# Minibinder design review: a Methylosinus DUF3617 protein

A methionine on one of the target's strands, with other methionines nearby, gives this site its oily character. The target is a DUF3617 domain-containing protein from Methylosinus, possibly just one domain of it, and the binder is a helical minibinder of 81 residues. Every structure and outcome here is a model's prediction, and none comes from experiment.

Target sequence: MKRMTFVTLALCAVVPAIAQERLEPGLWSVTPLLQGQPVGAATERCITAEEAKSANGDEKGIAAALSAENRKGKCTIKDLKLDGPRIRFSTVCQGMTMASDLTYAKTSYEGTMTMSGPGGDQQVIGTRGRRIGACP

Starting binder: SLEDYAERLAELVKRGKLREAVREVKRLRRAARRGELDDLSEEEVEFLEKKVFAVFMFLYIIKFGNAFDAVDEFEEVVEED

Backbone model:
Amino acid sequence: MKRMTFVTLALCAVVPAIAQERLEPGLWSVTPLLQGQPVGAATERCITAEEAKSANGDEKGIAAALSAENRKGKCTIKDLKLDGPRIRFSTVCQGMTMASDLTYAKTSYEGTMTMSGPGGDQQVIGTRGRRIGACP
Amino acid sequence: SLEDYAERLAELVKRGKLREAVREVKRLRRAARRGELDDLSEEEVEFLEKKVFAVFMFLYIIKFGNAFDAVDEFEEVVEED
């Protein structure tokens, strides 16, 4: 009778860790795209665990991490929306709006950044990332 | 005139001298605030700056992969004098 059991405790330990990791820290190859085609050379970027906070965790933590990236305070972050592995938000800098729409798969990501000026003109920059190893 | 300044800025951009174009529009903004421009209004300088900023952001977002680093780079361009 008293052998039932702390199954409830085990369930609590699993869920938060799995739900929070969209982007694995490490060395990433990042490729910009215009009209679906790579432009320029891919760049390598060491993404630290601190930098990955802008994609990992819950909405409050991601909002705080994005705000911390706004180091000079020249932008406003708004319209942050999480949908599982998909993150959308807008950044407004000096009258220019950048709408980001990124989907993560731990060791890869893909998405777009749409620039809109005061005249309504739009430019779409695609982005694709792939983790290629540990940071040096 | 606005056309003369815009032509010079466009030539810098065309030659791949985007940082020099940023320096030039920052110099114009400073001169306008000091009342040293008699052929451009502050509104016209703002128009030129917005155009240079849009091109800068487009290219540097491609380079850096985010708007925050691109804005920081724009702000860190040093005026020449």

Each mutant is built on and compared with the best design so far, called the reference.

## Helices 3 and 4 near target Cys93 and Gln94

The first mutant changes binder valine 71 to tryptophan, on helix 4, where the valine rests against target Lys74, Cys75 and Cys93. Given this replacement, the model expects greatly diminished binding. No reliable pose emerges, suggesting that the space is too small for an indole ring.

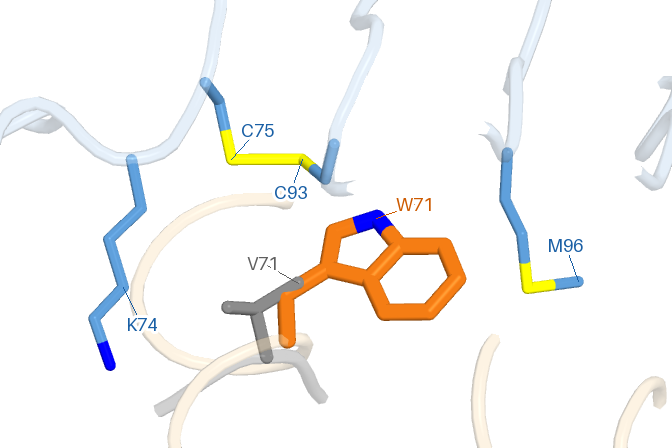
Valine 71 to tryptophan, with the old side chain gray, the new one orange, and target Lys74, Cys75, Cys93 and Met96 blue. Only one of the repeated predictions is pictured each time, with dashes for its possible hydrogen bonds; a bond that most other predictions lack is treated as absent in the text.

Glutamate 49 to lysine reverses the charge of a helix 3 residue with no lasting target contact. Checked in silico, it looks like a major upgrade and becomes the reference. Binder Lys49 only grazes target Gln94. Elsewhere, binder Phe47, Lys51 and Ile62 gain contact with target Pro118, Asp121 and Val39 respectively, while binder Phe68 leaves target Cys75. The new charge may help seat the helix, but the lysine's own contact does not explain the gain.

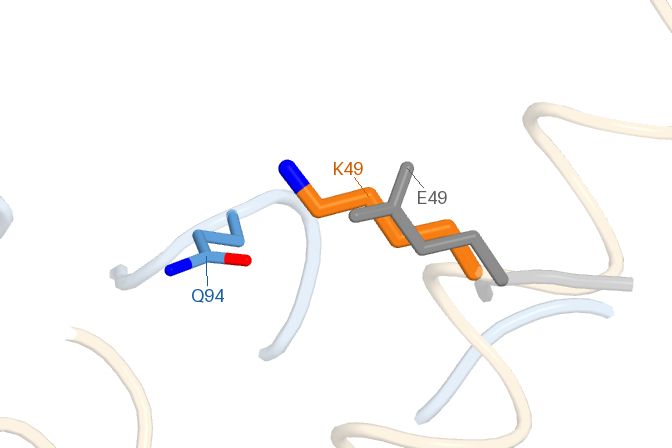
Glutamate 49 to lysine, beside target Gln94.

Phenylalanine 74 to valine shrinks a helix 4 side chain lying against target Gln94. The predicted affinity trails that of the reference by far. The binder cannot be placed with confidence, perhaps because the ring also braces its helices.

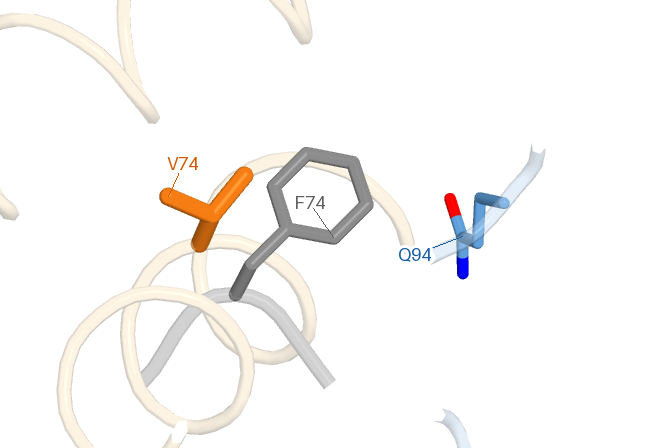
Phenylalanine 74 to valine, beside target Gln94.

## The binder's loop and the helices flanking it

Glycine 65 to tryptophan alters the loop between helices 3 and 4, where the glycine just brushes target Arg45. Carrying it, the binder is predicted to be stronger, and this mutant becomes the reference. Binder Trp65 spreads over target Thr112, Met113, Ile125, Gly126 and Thr127, while binder Ala54 reaches target Pro118 and binder Phe68 regains target Cys75. Covering more strand surface probably outweighs the contacts lost at target Val39 and Lys72.

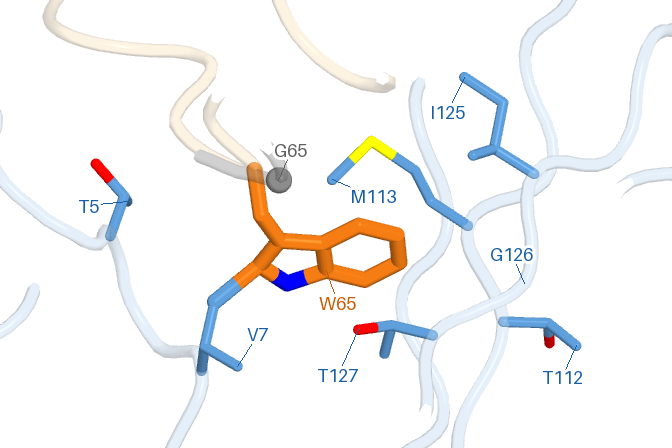
Glycine 65 to tryptophan, with target Thr112, Met113, Ile125, Gly126 and Thr127.

Phenylalanine 47 to leucine removes a helix 3 ring that touches target Pro118. If this is engineered in, the target is expected to find a much looser partner. The model settles on no pose. Aromatic faces stack well against proline, which leucine probably cannot imitate.

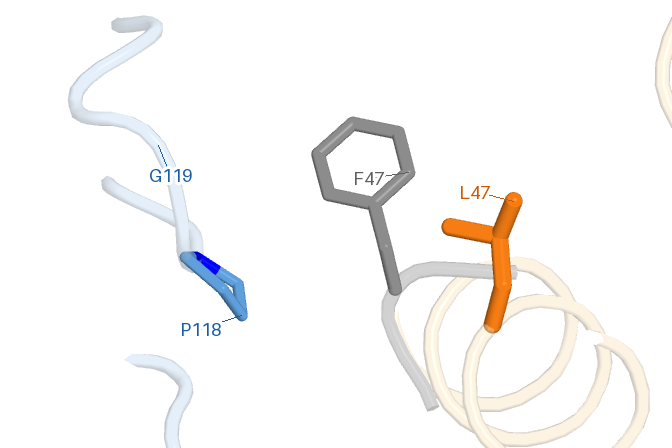
Phenylalanine 47 to leucine, with target Pro118 and Gly119.

Phenylalanine 68 to tyrosine adds a hydroxyl to a helix 4 ring lodged among target Glu69, Asn70, Cys75, Ile77 and Thr91. The model expects sharply diminished binding. The binder shifts, its Tyr68 holds no stable contact, and its Ala54 and Trp65 leave target Pro118 and Thr112 respectively. Burying a hydroxyl without a hydrogen-bond partner is the likely cost.

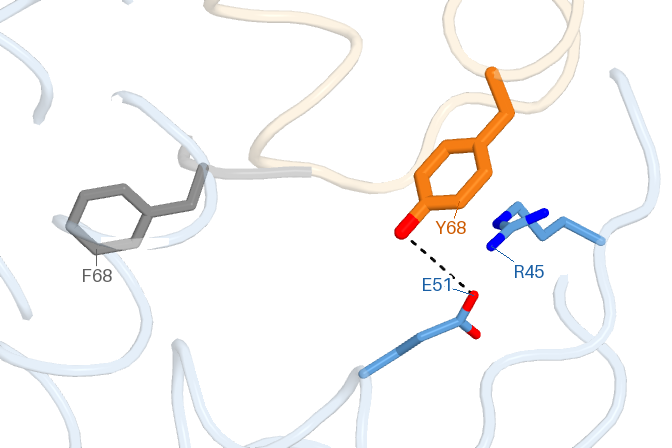
Phenylalanine 68 to tyrosine, with the old binder overlaid on the new pose, near target Arg45 and Glu51.

## The face across the target's strands

One mutant combines phenylalanine 58 to valine, tyrosine 60 to glycine and glutamate 75 to leucine. On helix 3, binder Phe58 covers target Leu34, Met115, Gln123 and Ile125, while binder Tyr60 has no regular target partner. On helix 4, binder Glu75 forms a salt bridge with target Lys74 and a hydrogen bond with target Gln94. In silico, the set looks like a severe downgrade, with no dependable pose. Lost packing, a helix loosened by glycine and lost polar bonds could each contribute.

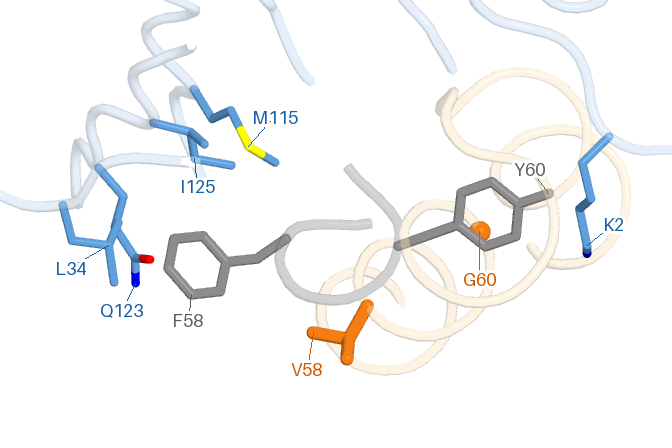
Phenylalanine 58 to valine and tyrosine 60 to glycine, overlaid on the earlier pose, with target Leu34, Met115, Gln123 and Ile125.

Methionine 57 to tyrosine changes a helix 3 residue nestled against target Met96 and Met98. The computed affinity falls far short of the reference. Placement becomes uncertain, plausibly because a rigid ring cannot mould itself to these neighbours as methionine does.

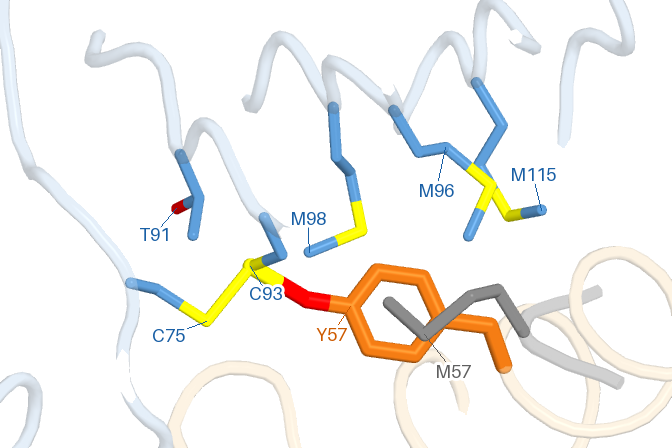
Methionine 57 to tyrosine, with target Cys93, Met96, Met98 and Met115.

Isoleucine 62 to tryptophan enlarges the helix 3 residue that meets target Pro32, Leu34 and Ile125. With it, the binder is predicted to be much weaker than the reference. No convincing complex forms, so the indole may overfill this patch.

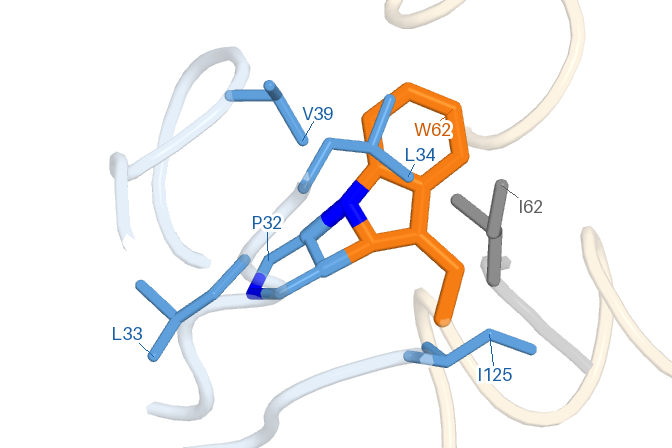
Isoleucine 62 to tryptophan, with target Pro32, Leu34, Val39 and Ile125.

Phenylalanine 74 to serine replaces a binder ring that now only skims target Gln94. The target is expected to find this a far looser partner, and the pose is unresolved. So slight a contact explains little, but serine and valine together suggest that the ring supports the binder's own fold.

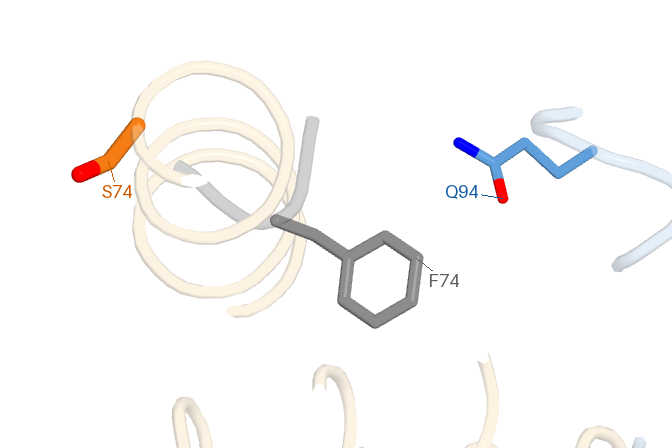
Phenylalanine 74 to serine, overlaid on the earlier pose, beside target Gln94.

Phenylalanine 53 to tryptophan widens a helix 3 ring set against target Cys93, Gln94 and Met96. Given this replacement, the model expects much poorer binding and offers no firm pose. The fit seems to depend on ring size and shape.

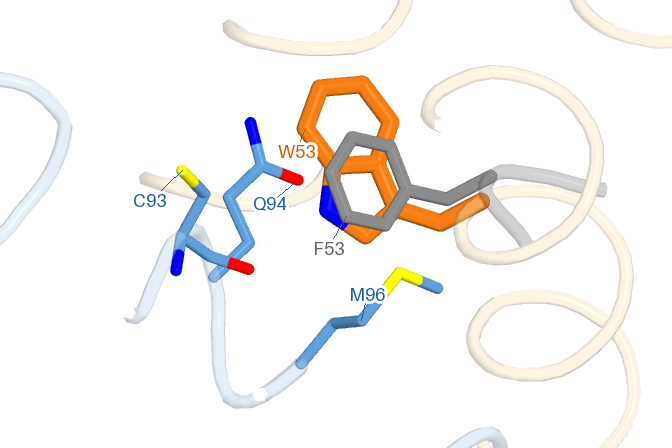
Phenylalanine 53 to tryptophan, overlaid on the earlier pose, with target Cys93, Gln94 and Met96.

Isoleucine 62 to tyrosine returns to the binder position facing target Pro32, Leu34 and Ile125. Checked computationally, it looks like a steep downgrade. As with tryptophan, the binder finds no secure seat, which suggests that large aromatics do not fit here.

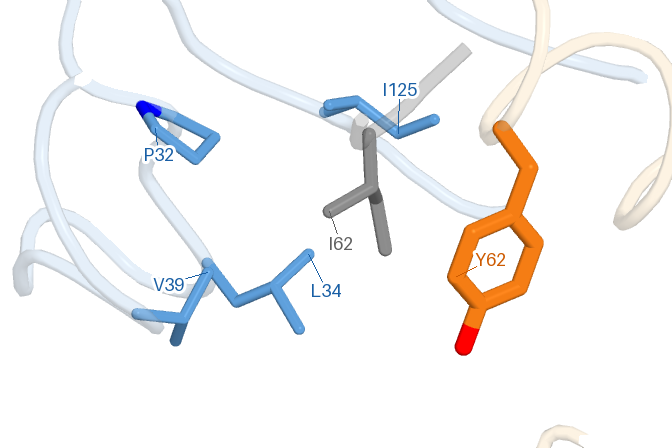
Isoleucine 62 to tyrosine, overlaid on the earlier pose, with target Pro32, Leu34, Val39 and Ile125.

## The start of helix 4 and the edge at target Pro118

Phenylalanine 64 to glutamate, alanine 67 to arginine and aspartate 69 to tyrosine come together around the binder's loop. The backbone of binder Phe64 hydrogen-bonds to target Arg45, binder Ala67 touches target Met98, and binder Asp69 grazes target Arg71. The modelled affinity lags far behind the reference. In a shifted pose, binder Glu64 and Arg67 meet target Glu69, the arginine through a salt bridge, while binder Tyr69 finds no lasting partner. Contacts with target Pro118, Met115 and Thr112 are lost, which may outweigh the gains, but no single replacement can be blamed.

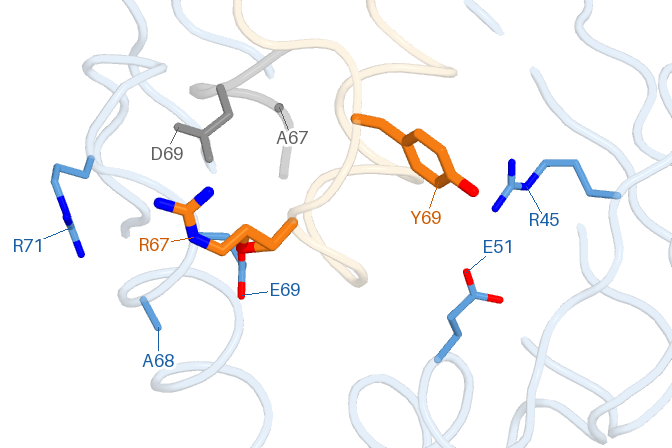
Alanine 67 to arginine and aspartate 69 to tyrosine, with the old binder overlaid on the new pose, near target Arg45, Glu69 and Arg71.

Lysine 51 to isoleucine removes a helix 3 charge that lightly touches target Pro118. Carrying it, the binder is predicted to be far weaker, with no trustworthy pose. The lysine formed a salt bridge with target Asp121 in an earlier reference, so its charge may matter.

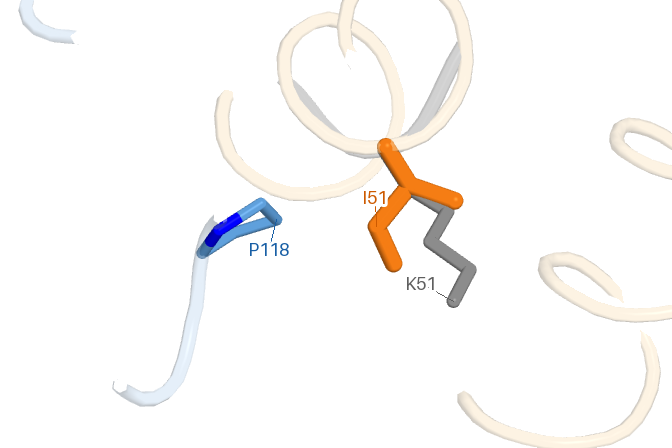
Lysine 51 to isoleucine, overlaid on the earlier pose, beside target Pro118.

Alanine 67 to leucine lengthens the helix 4 side chain next to target Met98. If it is built in, the target is expected to find a looser partner. Binder Leu67 reaches target Thr91, Met98 and Met113, but binder Ala54 loses target Pro118, as in the arginine-containing mutant. Extra bulk here may lift another part of the interface.

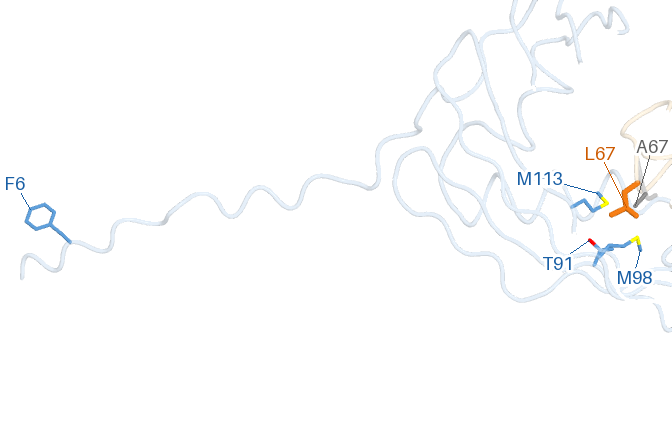
Alanine 67 to leucine, with target Thr91, Met98 and Met113.

Lysine 51 to leucine revisits the binder's glancing contact with target Pro118. The model expects greatly diminished binding and cannot fix a pose. Leucine suits helices better than isoleucine does, so the missing charge is the likelier shared cause.

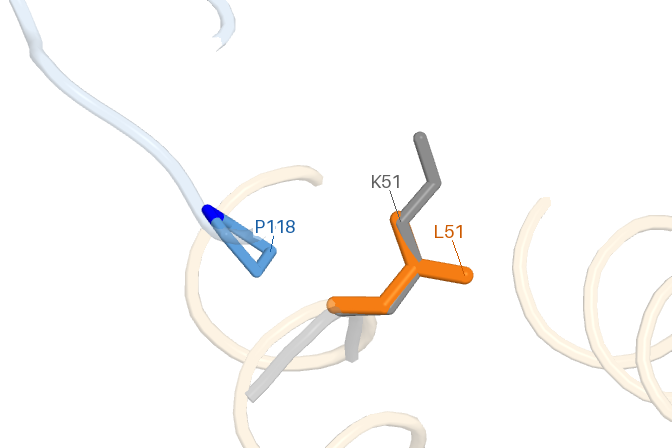
Lysine 51 to leucine, overlaid on the earlier pose, beside target Pro118.

Another mutant joins alanine 54 to phenylalanine, isoleucine 62 to leucine and glutamate 75 to serine. On the target, the alanine touches Pro118, the isoleucine meets Pro32, Leu34 and Ile125, and the glutamate bonds to Lys74 and Gln94. Checked in silico, the set looks like an upgrade and becomes the reference. From helix 3, binder Phe54 spans target Met96, Met115, Gly117, Pro118 and Asp121 through Gln123. Binder Leu62 keeps the isoleucine's partners, binder Ser75 retains the hydrogen bond to target Gln94, and binder Glu79 takes over the salt bridge to target Lys74. The new ring may fill vacant space, though no mutant isolates its effect.

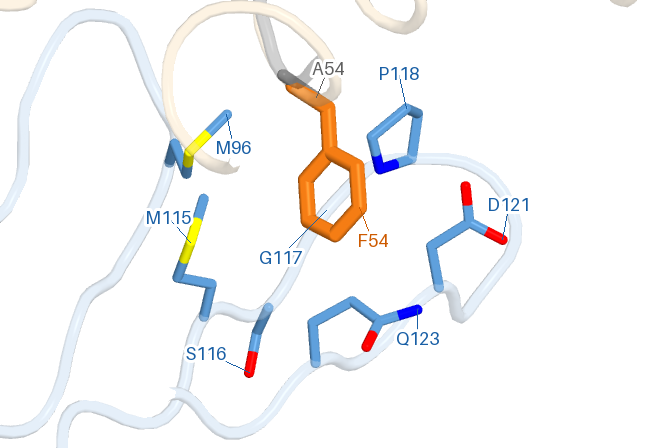
Alanine 54 to phenylalanine, with target Met96, Met115, Gly117, Pro118, Asp121 and Gln123.

## The interface as a whole

That last reference is the best design overall and is predicted to bind far better than the start. It carries forward Lys49, Phe54, Leu62, Trp65 and Ser75.

Final binder: SLEDYAERLAELVKRGKLREAVREVKRLRRAARRGELDDLSEEEVEFLKKKVFFVFMFLYILKFWNAFDAVDEFSEVVEED

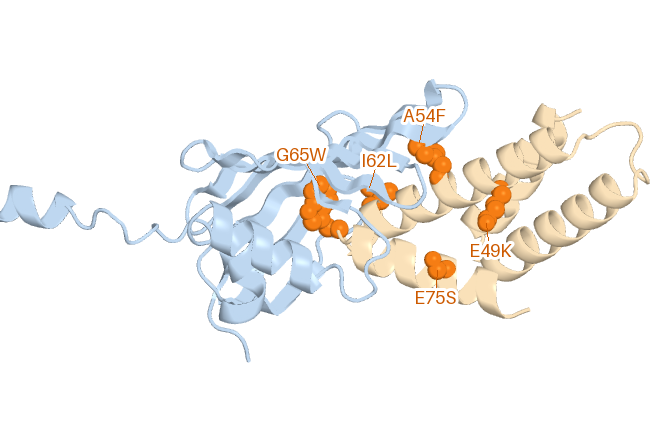
The final complex, with the target pale blue, the binder pale orange and side chains that differ from the start as orange spheres.

The predictions favor a closely fitted hydrophobic face over the target's methionine-rich strands. On the binder, that means phenylalanines at 53, 54 and 58, flexible Met57, aliphatic residues at 61 and 62, and a broad Trp65 in the loop. Support for 54 and 58 comes from combined replacements, and for 61 from contacts alone. Binder Phe47 covers target Pro118, while helix 4 does best with small Ala67, compact Val71 and phenylalanines at 68 and 74.

Around the rim, the predictions favor binder lysines at 49 and 51, a hydrogen-bonding residue at 75, and acidic side chains facing target Arg71, Lys72 and Lys74. They disfavor large aromatics at binder positions 57, 62 and 71, tryptophan at 53, a ring hydroxyl at 68, bulk at 67, aliphatic residues at 51, and loss of the rings at 47 and 74.